# Tuning a nanobody against a Trm112p-like protein

This site on a eukaryotic Trm112p-like protein mixes oily helical side chains with charged groups and polar loops. A binder has to cover nonpolar surface while compensating any polar group that it strips of water.

Target sequence: MRLMTHNFLLCNVAVRNRVDFSTVEMRLEEREDDFNREFILKLIKKIDWAAFRSGAADIGYTIPETLPSDLNDEVLKNIHHALLELEVMSGKLVCRHCGREYVIEQGIPNMLLREDEV

Starting nanobody: QVQLVESGGGLVQAGGSLRLSCAASGSISSLGLMGWYRQAPGKERELVAAIIIGGGTDYADSVKGRFTISRDNAKNTVYLQMNSLKPEDTAVYYCNFMDIEGFSGSEGEFDYWGKGTPVTVSS

Here is the predicted structure of the unmutated complex.
Amino acid sequence: MRLMTHNFLLCNVAVRNRVDFSTVEMRLEEREDDFNREFILKLIKKIDWAAFRSGAADIGYTIPETLPSDLNDEVLKNIHHALLELEVMSGKLVCRHCGREYVIEQGIPNMLLREDEV
Amino acid sequence: QVQLVESGGGLVQAGGSLRLSCAASGSISSLGLMGWYRQAPGKERELVAAIIIGGGTDYADSVKGRFTISRDNAKNTVYLQMNSLKPEDTAVYYCNFMDIEGFSGSEGEFDYWGKGTPVTVSS
């Protein structure tokens, strides 16, 4: 699971609430992905920067408090690396409001609810 | 390939209502960002409302409480209900889909736009 995906995930029980990474038994992998300047420029206009910074901190990556005003290639490549090239392969997401846990296995968060939870 | 078709725009008097529709066709990822943007003459395109797969919504401050974004997954359609319309809401309204989960740097298109539907609010 990439931070790009995390930025748009919400709890399926406590609707509209963010989910956070648990650091317990989290497995993180890095992988290369081709840098696409236009994609990054468009993506950063749509993401919640505070949620991006919070998710990055949970996985041990430091993001500036605010989006830099100078969007040079060094800055954009750092954003690209954090959003697309860091993958949580196993671990948990935890809702800030209700505490519901969502398991991550093989890089895929299980957001499905049981019948008794719907 | 994703195609987006907007409808429901037109001329309305201030205080009136319109409902915009955006029908999506083609293969759509289960995780993506859909929304409405608008562009008034001589201005930058701005976010109006967005909705994500989990149902989370975001609104521009200028439309909060007046506009409501919703989605019908069975029809692959996103709606914008616009109430209490003001002359400053006059713009071309564009539907957008950004493919988040399916994107790789080597992939083709990821940012899809409709042709736009004009909205004119007369005083």

All structures and binding changes here are computed from modelled interfaces, not measured. Residues are numbered sequentially along each chain, not by an antibody scheme, and CDR1 to CDR3 are the nanobody's binding loops. Each trial alters the working design, the best so far.

Trial 1. M98W, D99V and F103L alter CDR3. Met98 lies against target Phe39, Lys42, Leu43 and Lys46, Asp99 grazes Phe39, and Phe103 meets target Arg2, Asn36, Phe39 and Leu84. The variant is predicted to bind worse. It has no reliable pose, so crowding by tryptophan is only a possible cause.

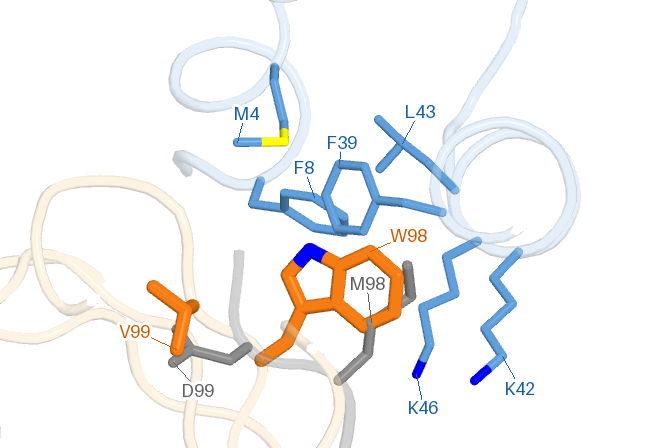
M98W and D99V near target Phe39, Lys42 and Lys46, with old side chains gray, new ones orange and target residues blue. In every panel, a dashed line is a polar contact in that particular model; a bond that most other predictions lack is treated as absent in the text.

Trial 2. L33V shortens a CDR1 leucine touching target Phe8 and Lys46. S104G removes a hydroxyl bonded to target Asp33, and D111N neutralizes an aspartate paired with target Lys42 and Lys46. The computed effect is to reduce binding. No dependable pose emerges, though losing the charge beside the lysines plausibly contributes.

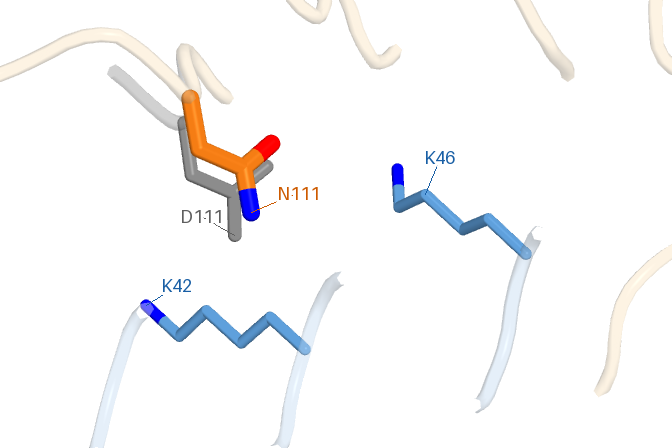
D111N beside target Lys42 and Lys46, with the variant laid onto the earlier pose.

Trial 3. I100V trims a residue resting on target Met4 and Phe8, while F103D and F110R replace rings that touch target Phe39. Phe110 also reaches target Glu38 and Lys42. Interaction is expected to be disfavoured. The new contacts are uncertain, but charged groups probably cover this oily surface poorly.

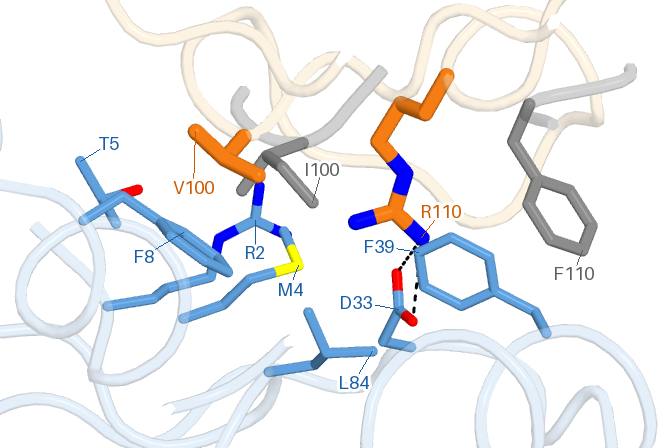
I100V and F110R with target Met4, Phe8 and Phe39.

Trial 4. I53L changes a CDR2 residue with no stable contact. N96E replaces an amide hydrogen-bonded to target Lys46, and M98F replaces the methionine on target Phe39, Lys42, Leu43 and Lys46. According to the model, these changes increase binding, and all enter the working design. Leu53 brushes target Phe8, Phe98 keeps methionine's neighbours, and Glu96 forms a salt bridge to Lys46 as binder Asp111 loses its own to that lysine. A rigid ring may pack well against Phe39 and the lysines' hydrocarbon stems, but the credit cannot be divided.

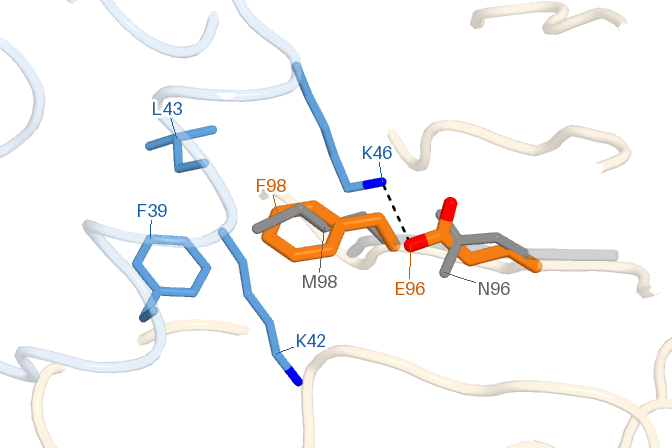
M98F and N96E with target Phe39, Lys42, Leu43 and Lys46.

Trial 5. E96N reverts the glutamate paired with target Lys46, and G105P stiffens a glycine skimming target Asp33 and Asp34. The variant is predicted to bind less well. Asn96 hydrogen-bonds to Lys46, and Pro105 rests on Asp34. This suggests that the charge at 96 matters, although proline could also strain the loop.

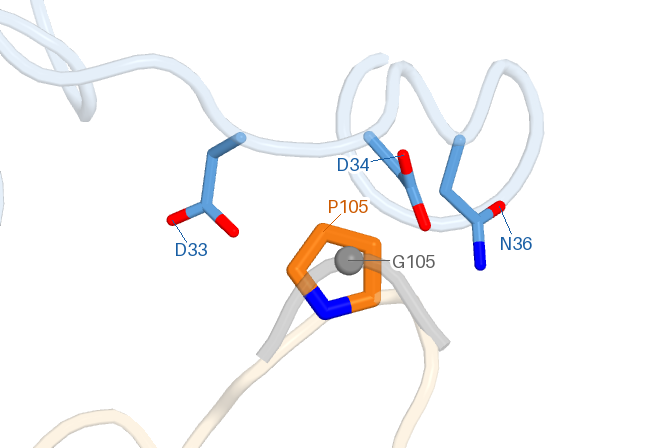
G105P near target Asp33, Asp34 and Asn36.

Trial 6. F98Y adds a hydroxyl to the ring beside target Phe39 and Leu43. F103D replaces the ring on target Asn36 and Phe39. The effect on modelled binding is a large reduction, with no trustworthy pose. Both changes may pay the cost of burying polar atoms against hydrocarbon.

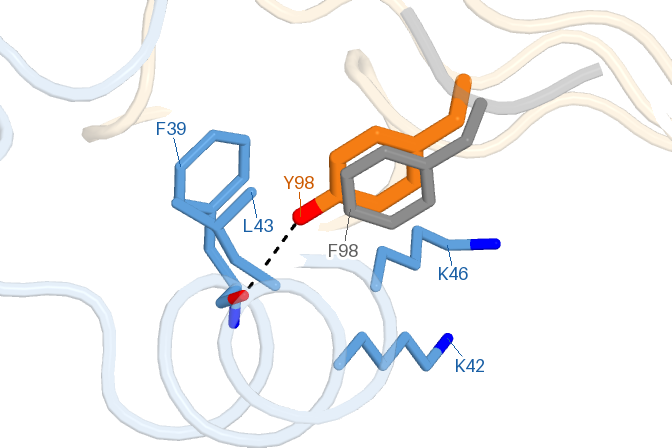
F98Y among target Phe39, Lys42, Leu43 and Lys46.

Trial 7. I100P replaces the isoleucine on target Met4 and Phe8, S104T enlarges a serine just reaching target Asp33, and F110S removes the ring on target Glu38, Phe39 and Lys42. Interaction is predicted to be disfavoured. The binder cannot be placed with confidence, leaving lost nonpolar surface and a constrained backbone as tentative explanations.

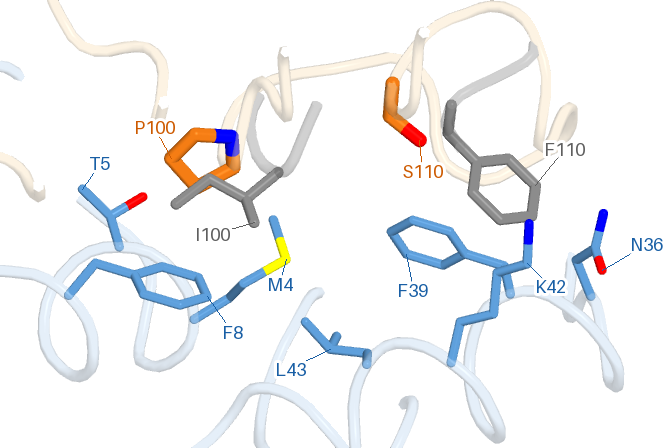
I100P and F110S with target Met4, Phe8, Phe39 and Lys42.

Trial 8. F98W enlarges the ring against target Phe39 and Leu43, and S104N changes the serine near target Asp33. In the model, binding decreases sharply. No clear pose results, but tryptophan at 98 again accompanies a loss, suggesting limited room.

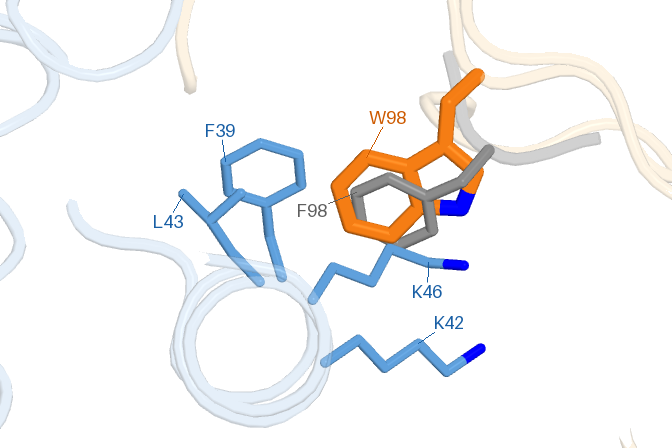
F98W beside target Phe39, Lys42, Leu43 and Lys46.

Trial 9. G54N and G105N give side chains to glycines, the first lightly touching target Asn12 and the second target Asp33 and Asp34. The variant is predicted to bind better and becomes the working design. Asn54 lies against target Leu9 and hydrogen-bonds to Asn12 and the Leu10 backbone, while Asn105 finds no lasting partner. Binder Leu53, Thr57 and Phe103 gain contacts with target Leu9, Arg16 and Arg2 respectively, though Phe103 leaves target Asn36. An amide suits an exposed loop backbone, so Asn54 may contribute, but it is not tested alone.

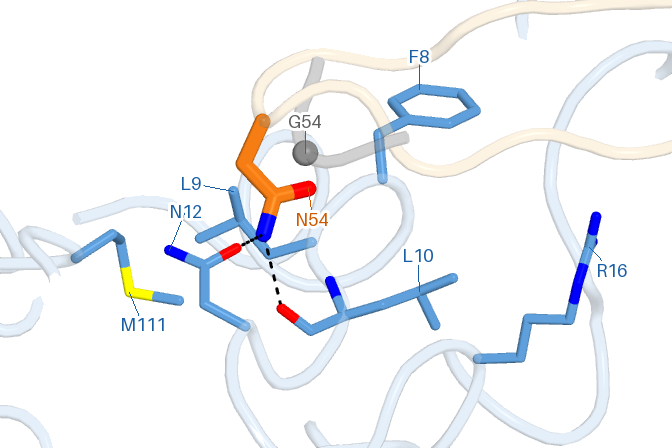
G54N with target Leu9, Leu10 and Asn12.

Trial 10. D58P changes a residue grazing target Arg16, S106V one without a steady contact, and D111V the aspartate paired with target Lys42. The computed effect is a steep drop in binding. Without a reliable pose, the missing charge and a proline-distorted CDR2 both remain possible causes.

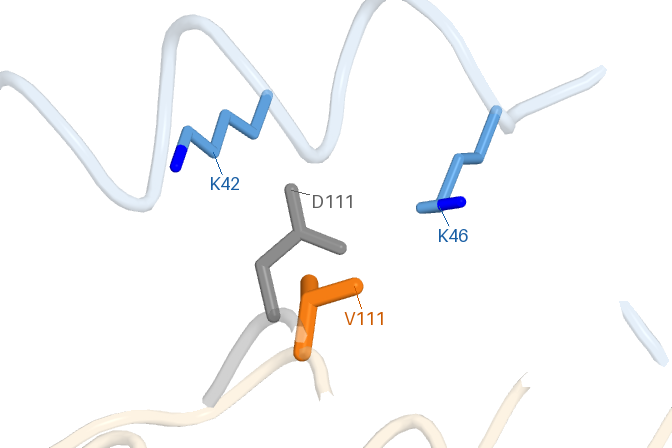
D111V near target Lys42 and Lys46.

Trial 11. D58S alters the same aspartate near target Arg16, and F110M replaces the ring on target Glu38, Phe39 and Lys42. Interaction is expected to be strongly disfavoured. The geometry is unresolved. Flexible methionine may be a poor substitute for a flat ring, or Asp58 may matter more than its light contact implies.

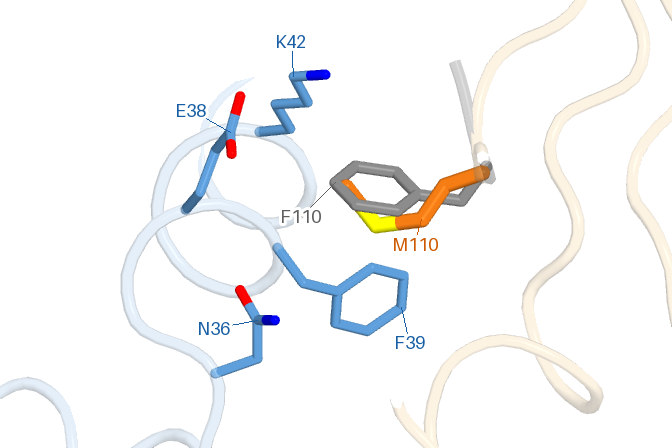
F110M with target Glu38, Phe39 and Lys42.

Trial 12. I52L moves the branch of a side chain touching target Phe8 and Leu10. T57D replaces a threonine hydrogen-bonded to target Arg16. According to the model, binding increases, and both changes are kept. Leu52 has the same partners, while Asp57 holds no steady contact, so the contacts do not explain the gain.

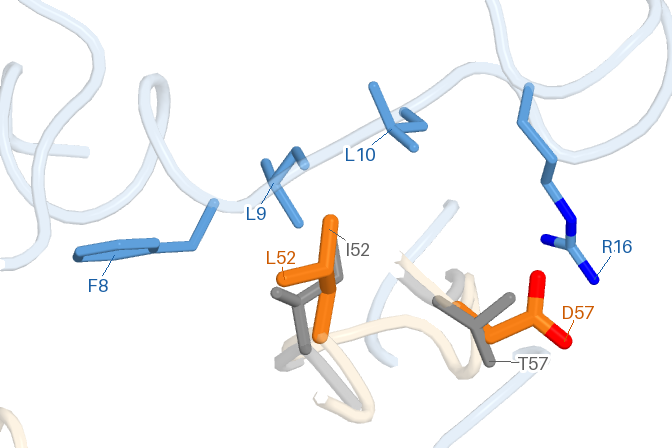
I52L and T57D with target Phe8, Leu10 and Arg16.

Trial 13. G56A changes a glycine with no stable partner, G102S one brushing target Asn36 and Phe39, and N105L an asparagine now grazing Asn36. The variant is predicted to bind far worse. Ala56 and Ser102 make no lasting contact, Leu105 meets target Asp34, and binder Phe103 loses its contact with target Met4. The glycines may permit backbone turns that position their neighbours, and leucine is a poor match for an acid.

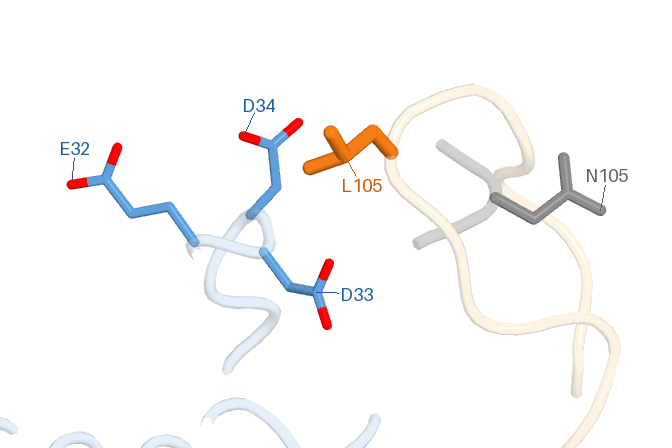
N105L near target Glu32, Asp33 and Asp34, with the old binder laid onto the new pose.

Trial 14. L52F enlarges the leucine on target Phe8 and Leu10, and F98R replaces the ring on target Phe39, Lys42, Leu43 and Lys46. The effect is to reduce predicted binding greatly. No convincing pose is found, but repulsion between arginine and the lysines is plausible, as is crowding at 52.

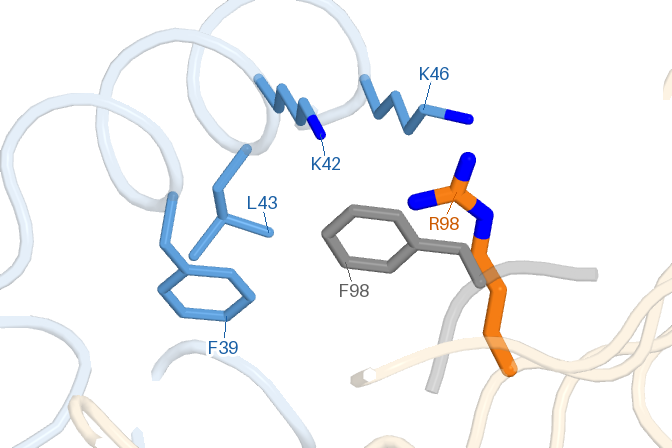
F98R among target Phe39, Lys42, Leu43 and Lys46.

Trial 15. L53V shortens a leucine that now touches target Thr5 and Phe8 and bonds backbone to backbone with Phe8. I100V trims the residue on target Met4, and D111S removes the charge facing target Lys42. Interaction is predicted to be heavily disfavoured. The pose shifts: Val53 bonds to the target Lys46 backbone, Val100 reaches target Phe8 and Leu43 as well as Met4, and Ser111 hydrogen-bonds to Lys42. Binder Leu52 leaves target Phe8 and Leu10, and framework Tyr37 loses its hydrogen bond to Lys46. The new contacts apparently cannot repay the displacement of CDR2.

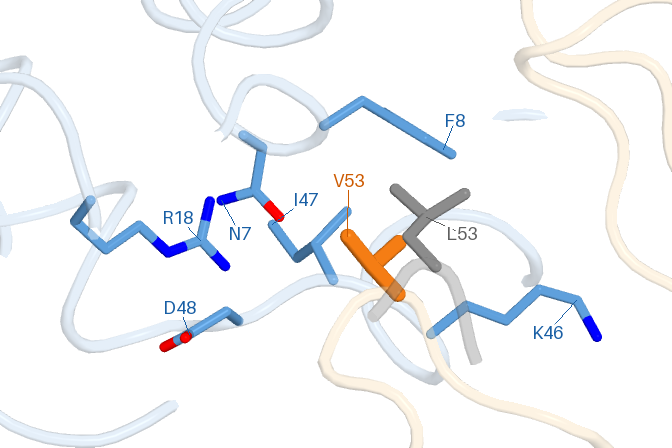
L53V with target Asn7, Phe8, Lys46 and Ile47, with the old binder laid onto the new pose.

Trial 16. L31K changes a CDR1 leucine lacking a stable contact, and F98I replaces the ring beside target Phe39 and Leu43. In the model, binding falls steeply and the pose is indeterminate. Isoleucine, branched near the backbone, may fill this space poorly, though the added positive charge could also hurt.

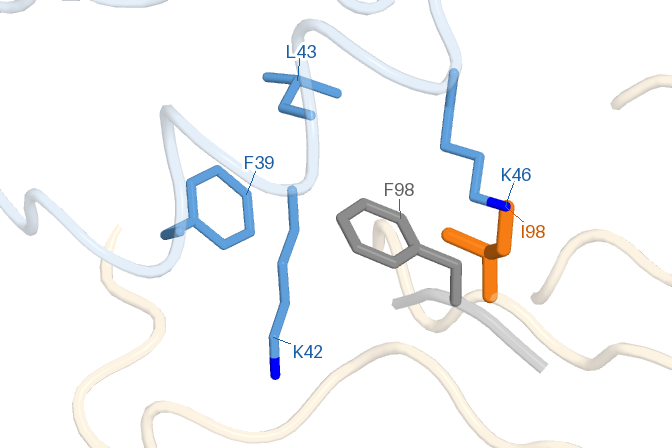
F98I beside target Phe39, Lys42, Leu43 and Lys46.

The best design comes from trial 12 and carries I52L, I53L, G54N, T57D, N96E, M98F and G105N. It is predicted to bind far better than the start, with moderate confidence in its interface.

Final sequence: QVQLVESGGGLVQAGGSLRLSCAASGSISSLGLMGWYRQAPGKERELVAAILLNGGDDYADSVKGRFTISRDNAKNTVYLQMNSLKPEDTAVYYCEFFDIEGFSNSEGEFDYWGKGTPVTVSS

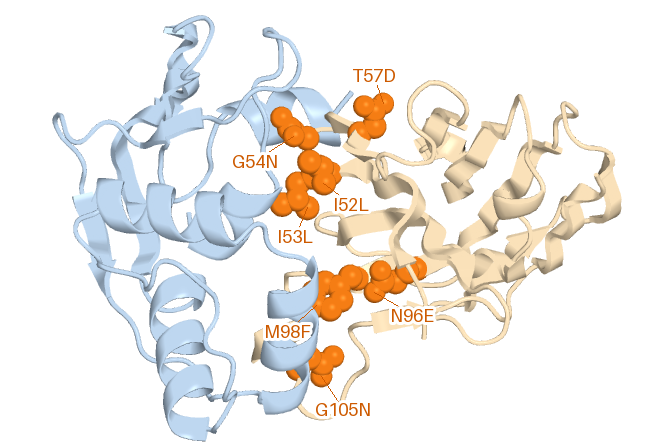
The final complex, with the target pale blue, the binder pale orange and side chains that differ from the start as orange spheres.

The predictions favour phenylalanines at binder positions 98, 103 and 110 around target Phe39, with Ile100 on target Met4. They favour acids beside this core, Glu96 facing target Lys46 and Asp111 facing target Lys42. Leucines at 33, 52 and 53 cover target Phe8, while Asn54 offers an amide to the adjoining target loop.

Because the changes come in groups, the warnings are inferences. The predictions argue against tryptophan, tyrosine, arginine or isoleucine at 98, and against removing the rings at 103 and 110 or the charges at 96 and 111. They also counsel caution in altering Ile100, introducing loop prolines or replacing Gly56 and Gly102.